# Designing a minibinder for an archaeal 5'-deoxynucleotidase

Target, a 5'-deoxynucleotidase from Archaea: MDDLVEFWGIASRLKSIPRKGWKERLRLDKVESVADHSFGVAALALFEGEKRGYDVGSLLKLALIHDLEEAITGDLTPRDKRRVSKNSLSQMRTEAIRSIIEKIPQTARDSYLGLWQDLRTGRTREARLIKALDKLEMALQAKEYERTGVDRRQLADFYLSATRQVTDQKLRRVLRNAVMHD

Starting binder: GLSAAEVEEIRELADESYDNFEDEAEAEGEFTEESRDEFYEKLKEFLYSLYPDPAVAEEIDELVDAVRRARQ

Here is the predicted structure of the unmutated complex.
């Protein structure tokens, strides 16, 4: 099978993997997929990266790959993480990333691994921005569910998690104004 | 004031939210007295958005403070 088609097969699984936290908490018939979330993060990264003069190419790469291993592990919620050891979680993610890397041409593997390394360590400002936008996107999506009738009490963990984890001062103001008011 | 049902809902929400906060903060190496302080302040603010009547704000504070003490 062509490596491009095999890589597409992994990436396209994200279109069918529901964001598990919504499904467990909100009892919605249909929730966004991991791919839907990743598109939302990429859209925010494009906008904010241009505004800040960051490397938008790097931001978009990071946004696209930041949850790619979930094509193999599934979307692990905090509840799922409580049920497994830290070593087991780390091993699951490492094995998933290794499987994906095997589908990438050898000449590009270091570049892709660099993106995952940046996300894990927060070494670059681009990776740190993606981590903040990841949580902001979650809170914005929670607000959309609230607007369509979901009880705000059911969304507490998502709002509180974003409020704690978004440390960028400008994005904290966006979060406060868009989701913590009303 | 808050009804008995609302008080129970707040206690349950506070406990569940703290458990989630603790798991996330420990995974990131950020489980500190400062992050716990910030969590409870943000929890109060979130609860004010659910129960916006100023007359119950003090009762909310007391409930959250009691939940916090029970975990120490």
């Amino acid at each position: 099978m062509d490596d491009l088609v095999e890589f597409w097969g992994i990436a396209s699984r994200l279109k069918s993997i529901p964001r598990k936290g919504w499904k467990e908490r909100l009892r919605l018939d249909k929730v966004e997929s991991v791919a839907d979330h990743s598109f939302g993060v990429a859209a925010l990264a494009l906008f904010e990266g241009e505004k800040r003069g960051y490397d938008v190419g790097s931001l978009l790469k990071l946004a696209l790959i930041h949850d790619l291993e979930e094509a193999i592990t599934g979307d692990l919620t905090p509840r799922d993480k409580r049920r497994v050891s830290k070593n087991s979680l780390s091993q699951m993610r490492t094995e998933a990333i290794r499987s994906i890397i095997e589908k990438i041409p050898q000449t590009a593997r270091d570049s892709y691994l660099g993106l995952w390394q940046d996300l894990r360590t927060g070494r670059t400002r681009e990776a740190r921005l993606i981590k903040a936008l990841d949580k902001l996107e979650m809170a914005l999506q929670a607000k959309e569910y609230e607007r369509t009738g979901v009880d705000r009490r059911q969304l507490a963990d998502f709002y509180l998690s974003a409020t704690r984890q978004v440390t960028d001062q400008k994005l904290r103001r966006v979060l406060r104004n868009a989701v913590m008011h009303d | 004031g808050l009804s008995a049902a609302e008080v129970e809902e707040i206690r349950e929400l506070a406990d569940e939210s703290y458990d989630n906060f603790e798991d996330e903060a420990e995974a990131e190496g950020e489980f500190t007295e400062e992050s716990r302080d910030e969590f409870y302040e943000k929890l109060k603010e979130f609860l004010y958005s659910l129960y916006p009547d100023p007359a119950v704000a003090e009762e909310i504070d007391e409930l959250v403070d009691a939940v916090r003490r029970a975990r120490q």

All structures and changes in binding described here are computed predictions, not confirmed by measurement.

## A27V

Binder A27, in helix 1, has no steady contact with the target. Would A27V be considered an affinity-maturing substitution?

Result: Yes, it is predicted to mature affinity, and this candidate becomes the current lead. V27 rests against target K81 and R82, and binder E26 also reaches R82. The larger side chain probably buries the hydrocarbon stems of these basic residues.

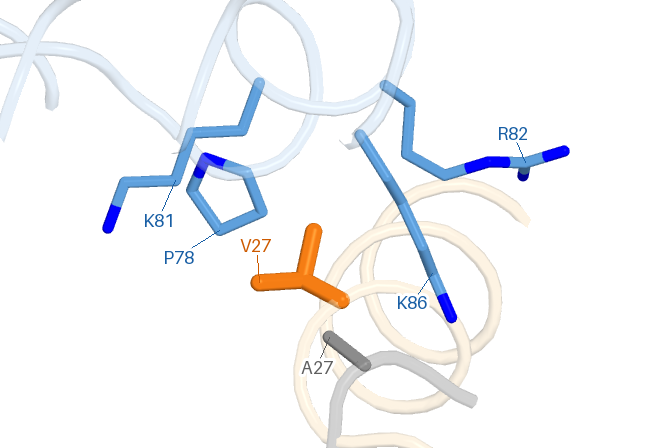
A27V near target K81 and R82, with the old side chain gray, the new one orange and target residues blue. Here and below, any dashes link polar atoms that lie close in one sampled model; only those that persist from model to model count as bonds in the text.

## D23F

Binder D23, in helix 1, touches target P78 and forms a salt bridge with R82. Would D23F be a gain or a loss for binding?

Result: A predicted loss, so D23 stays. F23 contacts target P78, K81 and R82 but cannot form the salt bridge, and binder E24, E26 and V27 lose contacts. The ring's bulk may disturb its neighbors.

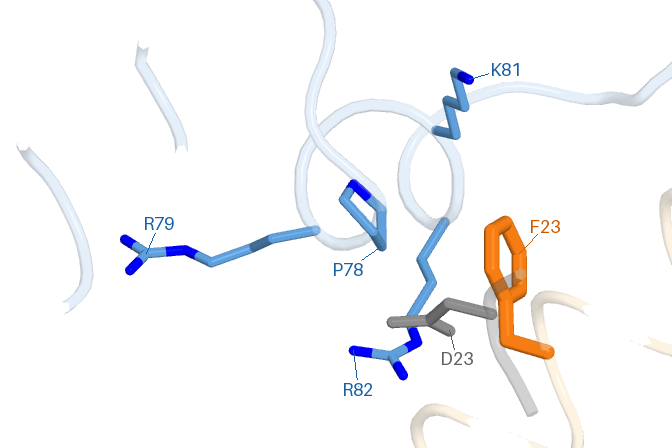
D23F with target P78, R79, K81 and R82.

## L43Y, F46M and S49F

In helix 2, binder L43 grazes target L160, F46 lies against R152, A156 and Y159, and S49 brushes R152. With L43Y, F46M and S49F, would the complex be more or less stable?

Result: Much less stable in the model, and the lead stands. Y43 meets target L160, M46 touches A156 and L160, and F49 reaches M180. Losing position 46's contacts with R152 and Y159 may be costly, though this candidate cannot separate the substitutions.

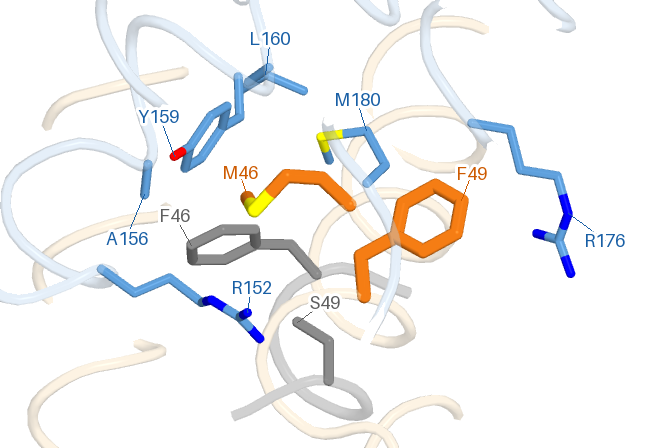
F46M and S49F with target R152, A156, Y159, L160 and M180.

## K42T

Binder K42, in helix 2, touches target T163 and sits near the like charge of R172. Would K42T mature affinity?

Result: No, predicted affinity stays flat, and K42 is kept. T42 contacts target L160 and T163, while binder E45 pairs with R176. The contacts do not explain why removing an apparent repulsion brings no benefit.

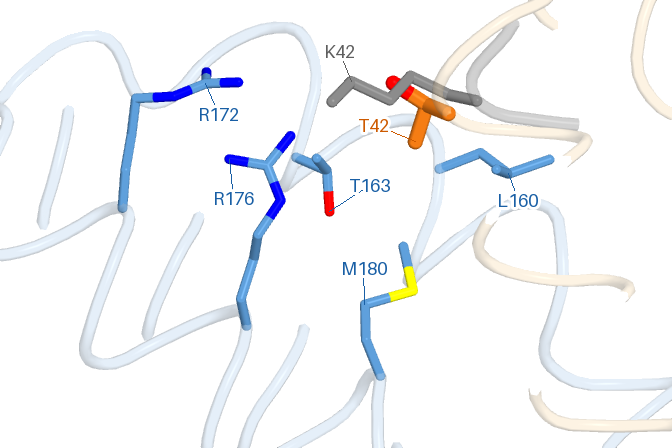
K42T with target L160, T163, R172 and R176.

## D23E

Binder D23 lies against target P78 and pairs with R82. Is D23E a gain or a loss for binding?

Result: A computed loss, leaving the lead unchanged. E23 still touches target R82, but its salt bridge moves to R79 and the P78 contact disappears. Charge alone seems insufficient, with the shorter aspartate better placed for R82.

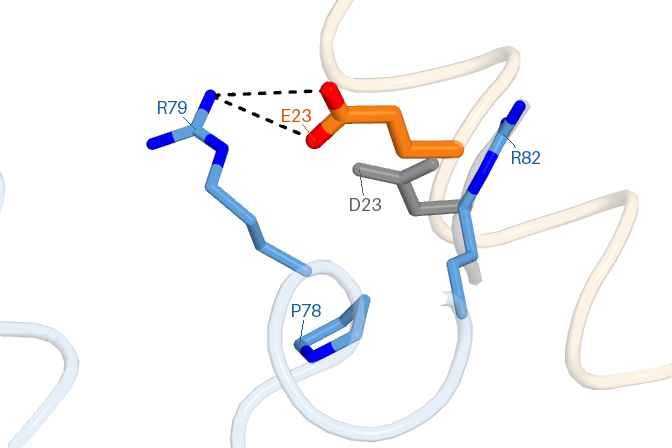
D23E with target P78, R79 and R82.

## L43Y

Binder L43 makes only glancing contact with target L160. If L43Y alone went into the binder, would the complex be more or less stable?

Result: About equally stable by prediction, so L43 remains. Y43 settles against target A156 and L160, while binder L13 loses A156 and K42 loses T163, perhaps an even trade. The earlier triple's decline therefore more likely involves F46M, S49F or the combination.

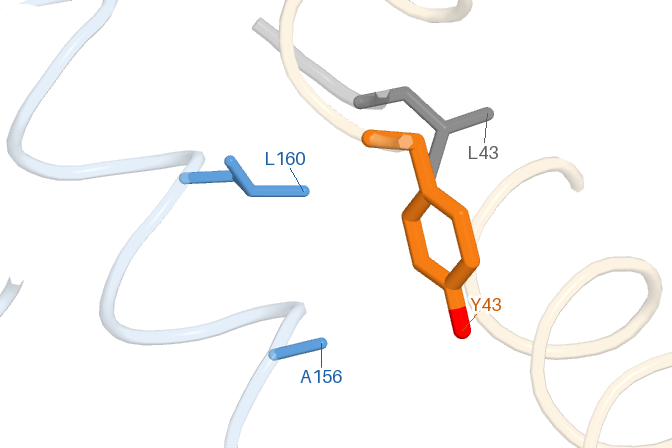
L43Y with target A156 and L160.

## L50Q

Binder L50, in helix 2, rests against target R152 and R153. Would L50Q count as affinity-maturing?

Result: No, it is expected to erode affinity and is dropped. Q50 keeps only target R153, and binder F46 loses Y159. Leucine probably covers the arginines' nonpolar stems better than a polar amide does.

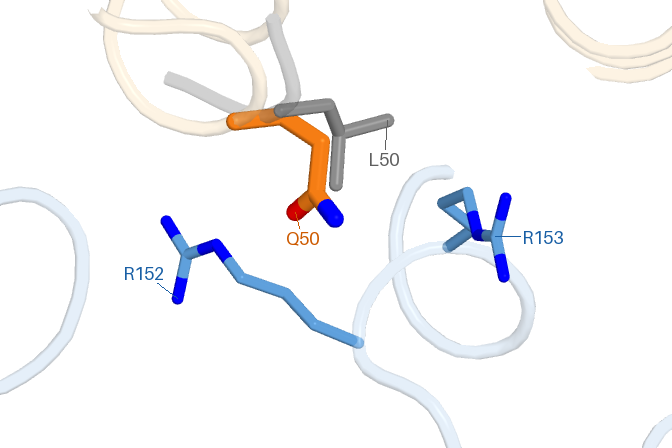
L50Q with target R152 and R153.

## L13R

Binder L13, in helix 1, contacts target R153 and A156. Would binding gain or lose from L13R?

Result: Neither one, according to the prediction, and L13 stays. R13 keeps the contact with target A156 and hydrogen-bonds to the R153 backbone. That bond may make up for the loss of leucine's packing.

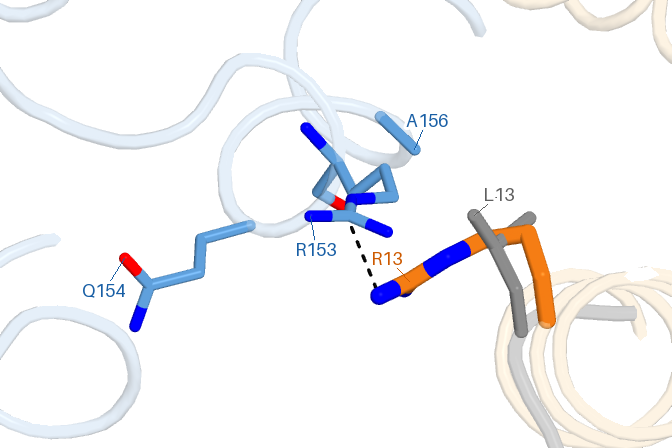
L13R with target R153, Q154 and A156.

## D23G, E26Y and F46L

Binder D23 touches target P78 and pairs with R82, E26 leans on R82, and F46 meets R152, A156 and Y159. Would D23G, E26Y and F46L make the complex more or less stable?

Result: Far less stable, as modelled, and none is retained. G23 only skims target P78 and R82, Y26 grazes K86, and L46 touches A156 and L160. Both helices give up contacts, so either could be responsible.

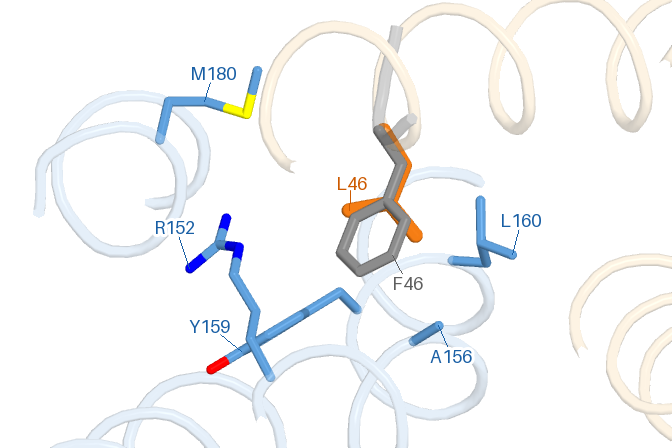
F46L with target R152, A156, Y159, L160 and M180.

## F46L

Binder F46 spans target R152, A156 and Y159. Would F46L by itself mature affinity?

Result: No, it sharply erodes predicted affinity, and the lead keeps F46. L46 contacts target A156 and L160 but misses R152 and Y159. This substitution alone could account for the preceding decline. Hydrophobicity is apparently not enough without the phenyl ring's shape and reach.

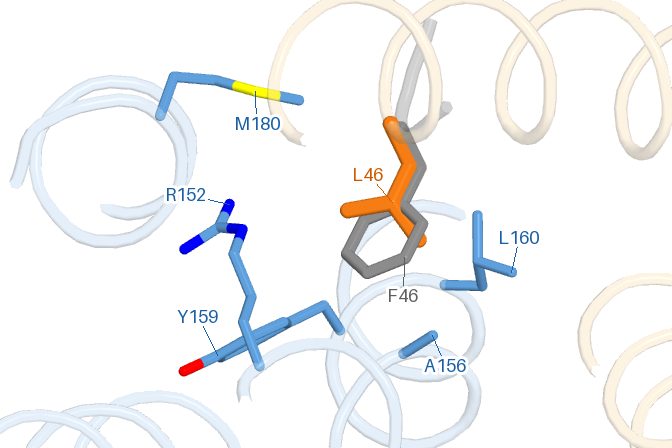
F46L alone, with target R152, A156, Y159, L160 and M180.

## L13I, E22P and F46Y

Binder L13 touches target R153 and A156, E22 in helix 1 brushes R82, and F46 contacts R152, A156 and Y159. Are L13I, E22P and F46Y together a gain or a loss?

Result: A large predicted loss, so the lead holds. The candidate cannot be placed reliably on the target, leaving its contacts unknown. Proline may disrupt helix 1, or tyrosine's hydroxyl may fit poorly, but neither effect is isolated.

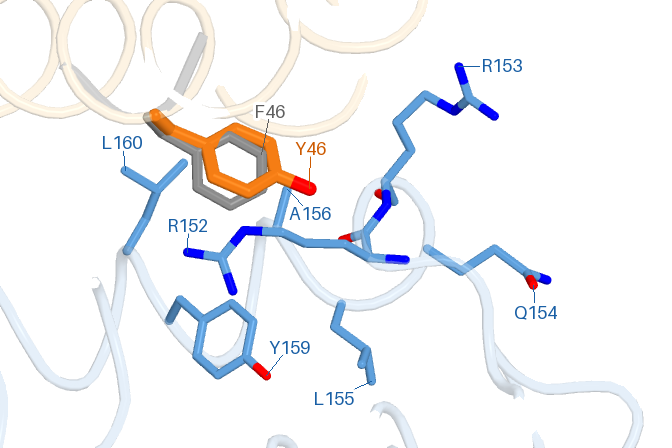
F46Y, laid onto the earlier design's pose, with target R152, A156, Y159 and L160.

## N20E

Binder N20, in helix 1, lies against target D157. With N20E, would the complex be more or less stable?

Result: Less stable in the computation, and the substitution is set aside. E20 gains a salt bridge with target R79 but remains beside D157. Repulsion between the acids plausibly outweighs the new pairing.

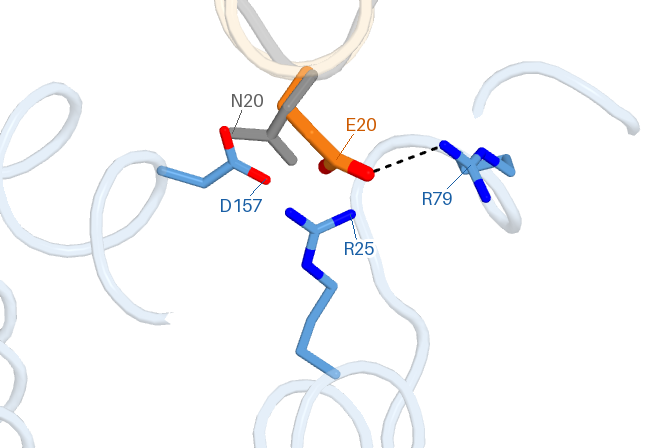
N20E with target R25, R79 and D157.

## E9D, E26A and T32N

Binder E9, in helix 1, forms a salt bridge with target R153, E26 touches R82, and loop residue T32 has no steady partner. Would E9D, E26A and T32N mature affinity?

Result: No, computed affinity stays about level, and the lead is unchanged. D9 only grazes target R153, A26 still touches R82, and N32 remains unengaged. The E9 salt bridge seems dispensable, unless the other substitutions compensate.

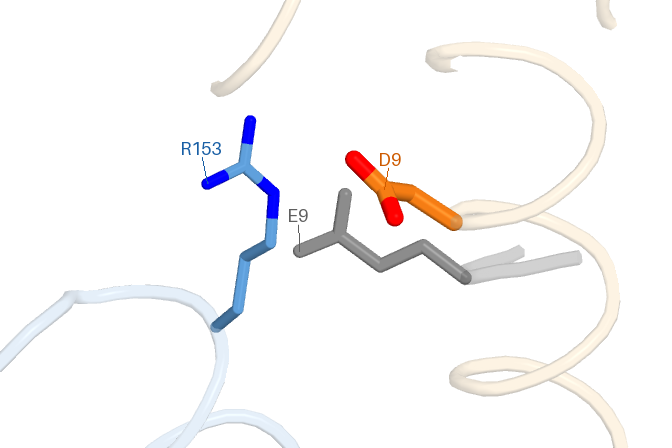
E9D with target R153.

## F46H

Binder F46 sits against target R152, A156 and Y159. Would F46H be a gain or a loss for binding?

Result: A large loss is predicted, and F46 stays. H46 retains target A156 and Y159 but loses R152. A smaller, more polar ring probably fills this site poorly, even though it is aromatic.

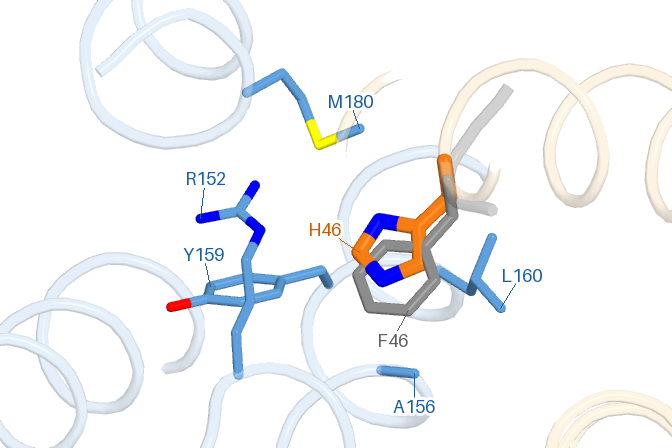
F46H with target R152, A156, Y159, L160 and M180.

## E16Q, N20F and S49T

In helix 1, binder E16 skims target D157 and N20 rests against it, while S49 in helix 2 brushes R152. Would E16Q, N20F and S49T leave the complex more or less stable?

Result: More stable, as predicted, and this candidate becomes the current lead. Q16 hydrogen-bonds to target R25, F20 contacts P78 and D157, and T49 hydrogen-bonds to R152. Binder D23 and E24 add salt bridges with target R79 and K135, respectively. Removing an acid near D157 and covering P78 may both help, but no substitution can be credited individually.

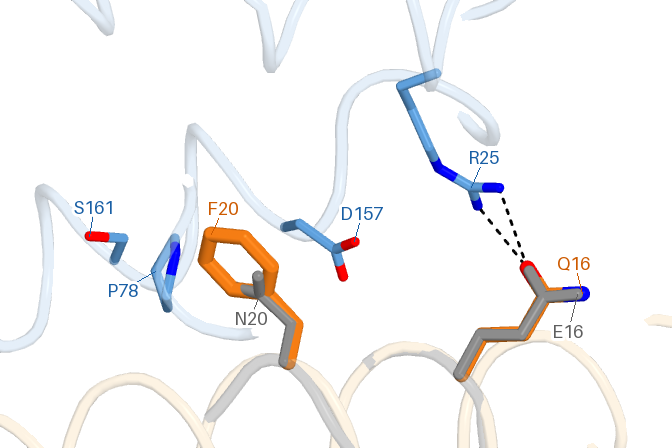
N20F and E16Q with target R25, P78, D157 and S161.

## D23W

Binder D23 now touches target P78 and pairs with both R79 and R82. Would D23W be considered affinity-maturing?

Result: No, modelled affinity erodes, so D23 is retained. W23 lies against target P78, K81 and R82 without either salt bridge, and binder Q16 loses its bond to R25. As with phenylalanine, added bulk seems a poor exchange for a well-placed acid.

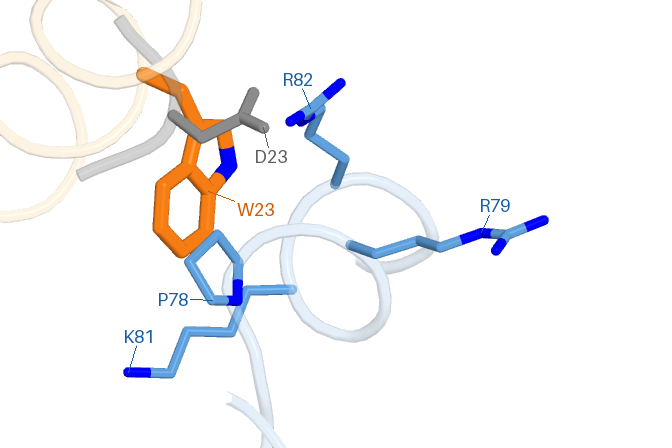
D23W with target P78, R79, K81 and R82.

## V27Y, E30G and Y51F

Binder V27 contacts target K81 and R82. Among the binder's loop residues, E30 pairs with target R164 and Y51 grazes R153. Would V27Y, E30G and Y51F bring a gain or a loss?

Result: A large computed loss, and the lead stands. Y27 hydrogen-bonds to the backbone of target K81 and R82 and extends to K86 and L89, while F51 still only grazes R153. G30 loses the salt bridge, and binder D23 loses some packing. Tyrosine's bulk, the missing charge or a looser loop could each contribute.

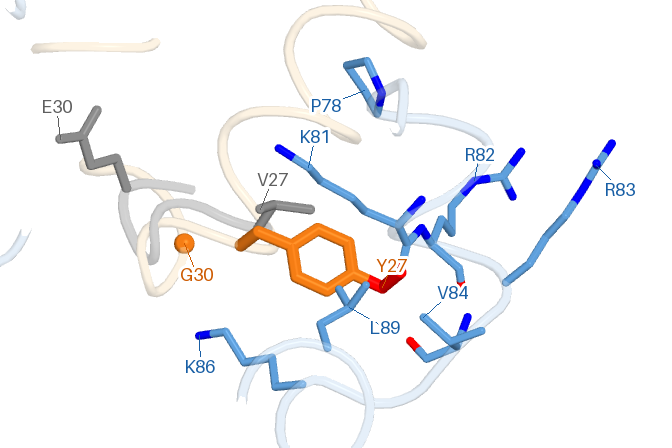
V27Y and E30G with target K81, R82, K86 and L89.

## What this target wants from a binder

The best design overall carries E16Q, N20F, A27V and S49T, and is predicted to bind better than the start: GLSAAEVEEIRELADQSYDFFEDEAEVEGEFTEESRDEFYEKLKEFLYTLYPDPAVAEEIDELVDAVRRARQ

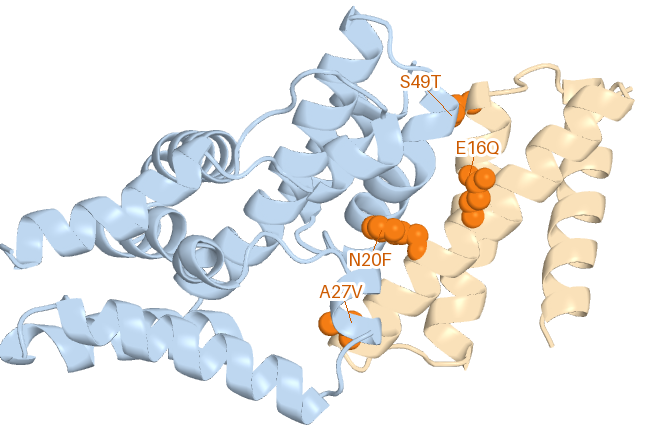
The final complex, with the target pale blue, the binder pale orange and side chains that differ from the start as orange spheres.

On helix 2, the predictions favor phenylalanine at binder position 46, against target R152, A156, Y159 and M180. Every candidate replacing it fares far worse. They also favor nonpolar leucine at 50, beside target R152 and R153.

On helix 1, they favor aspartate at 23 for target R79 and R82, and a compact hydrophobic valine at 27 for K81 and R82. Q16 and F20 are favored as a set with T49. Binder E24, E28 and E30 pair with target R164, though their individual worth is untested. Positions 9, 13, 26, 32, 42 and 43 appear more tolerant.

The predictions argue against a longer acid or a bulky ring at 23, an acid at 20 beside target D157, and glutamine at 50. Extra contacts alone do not ensure better predicted binding.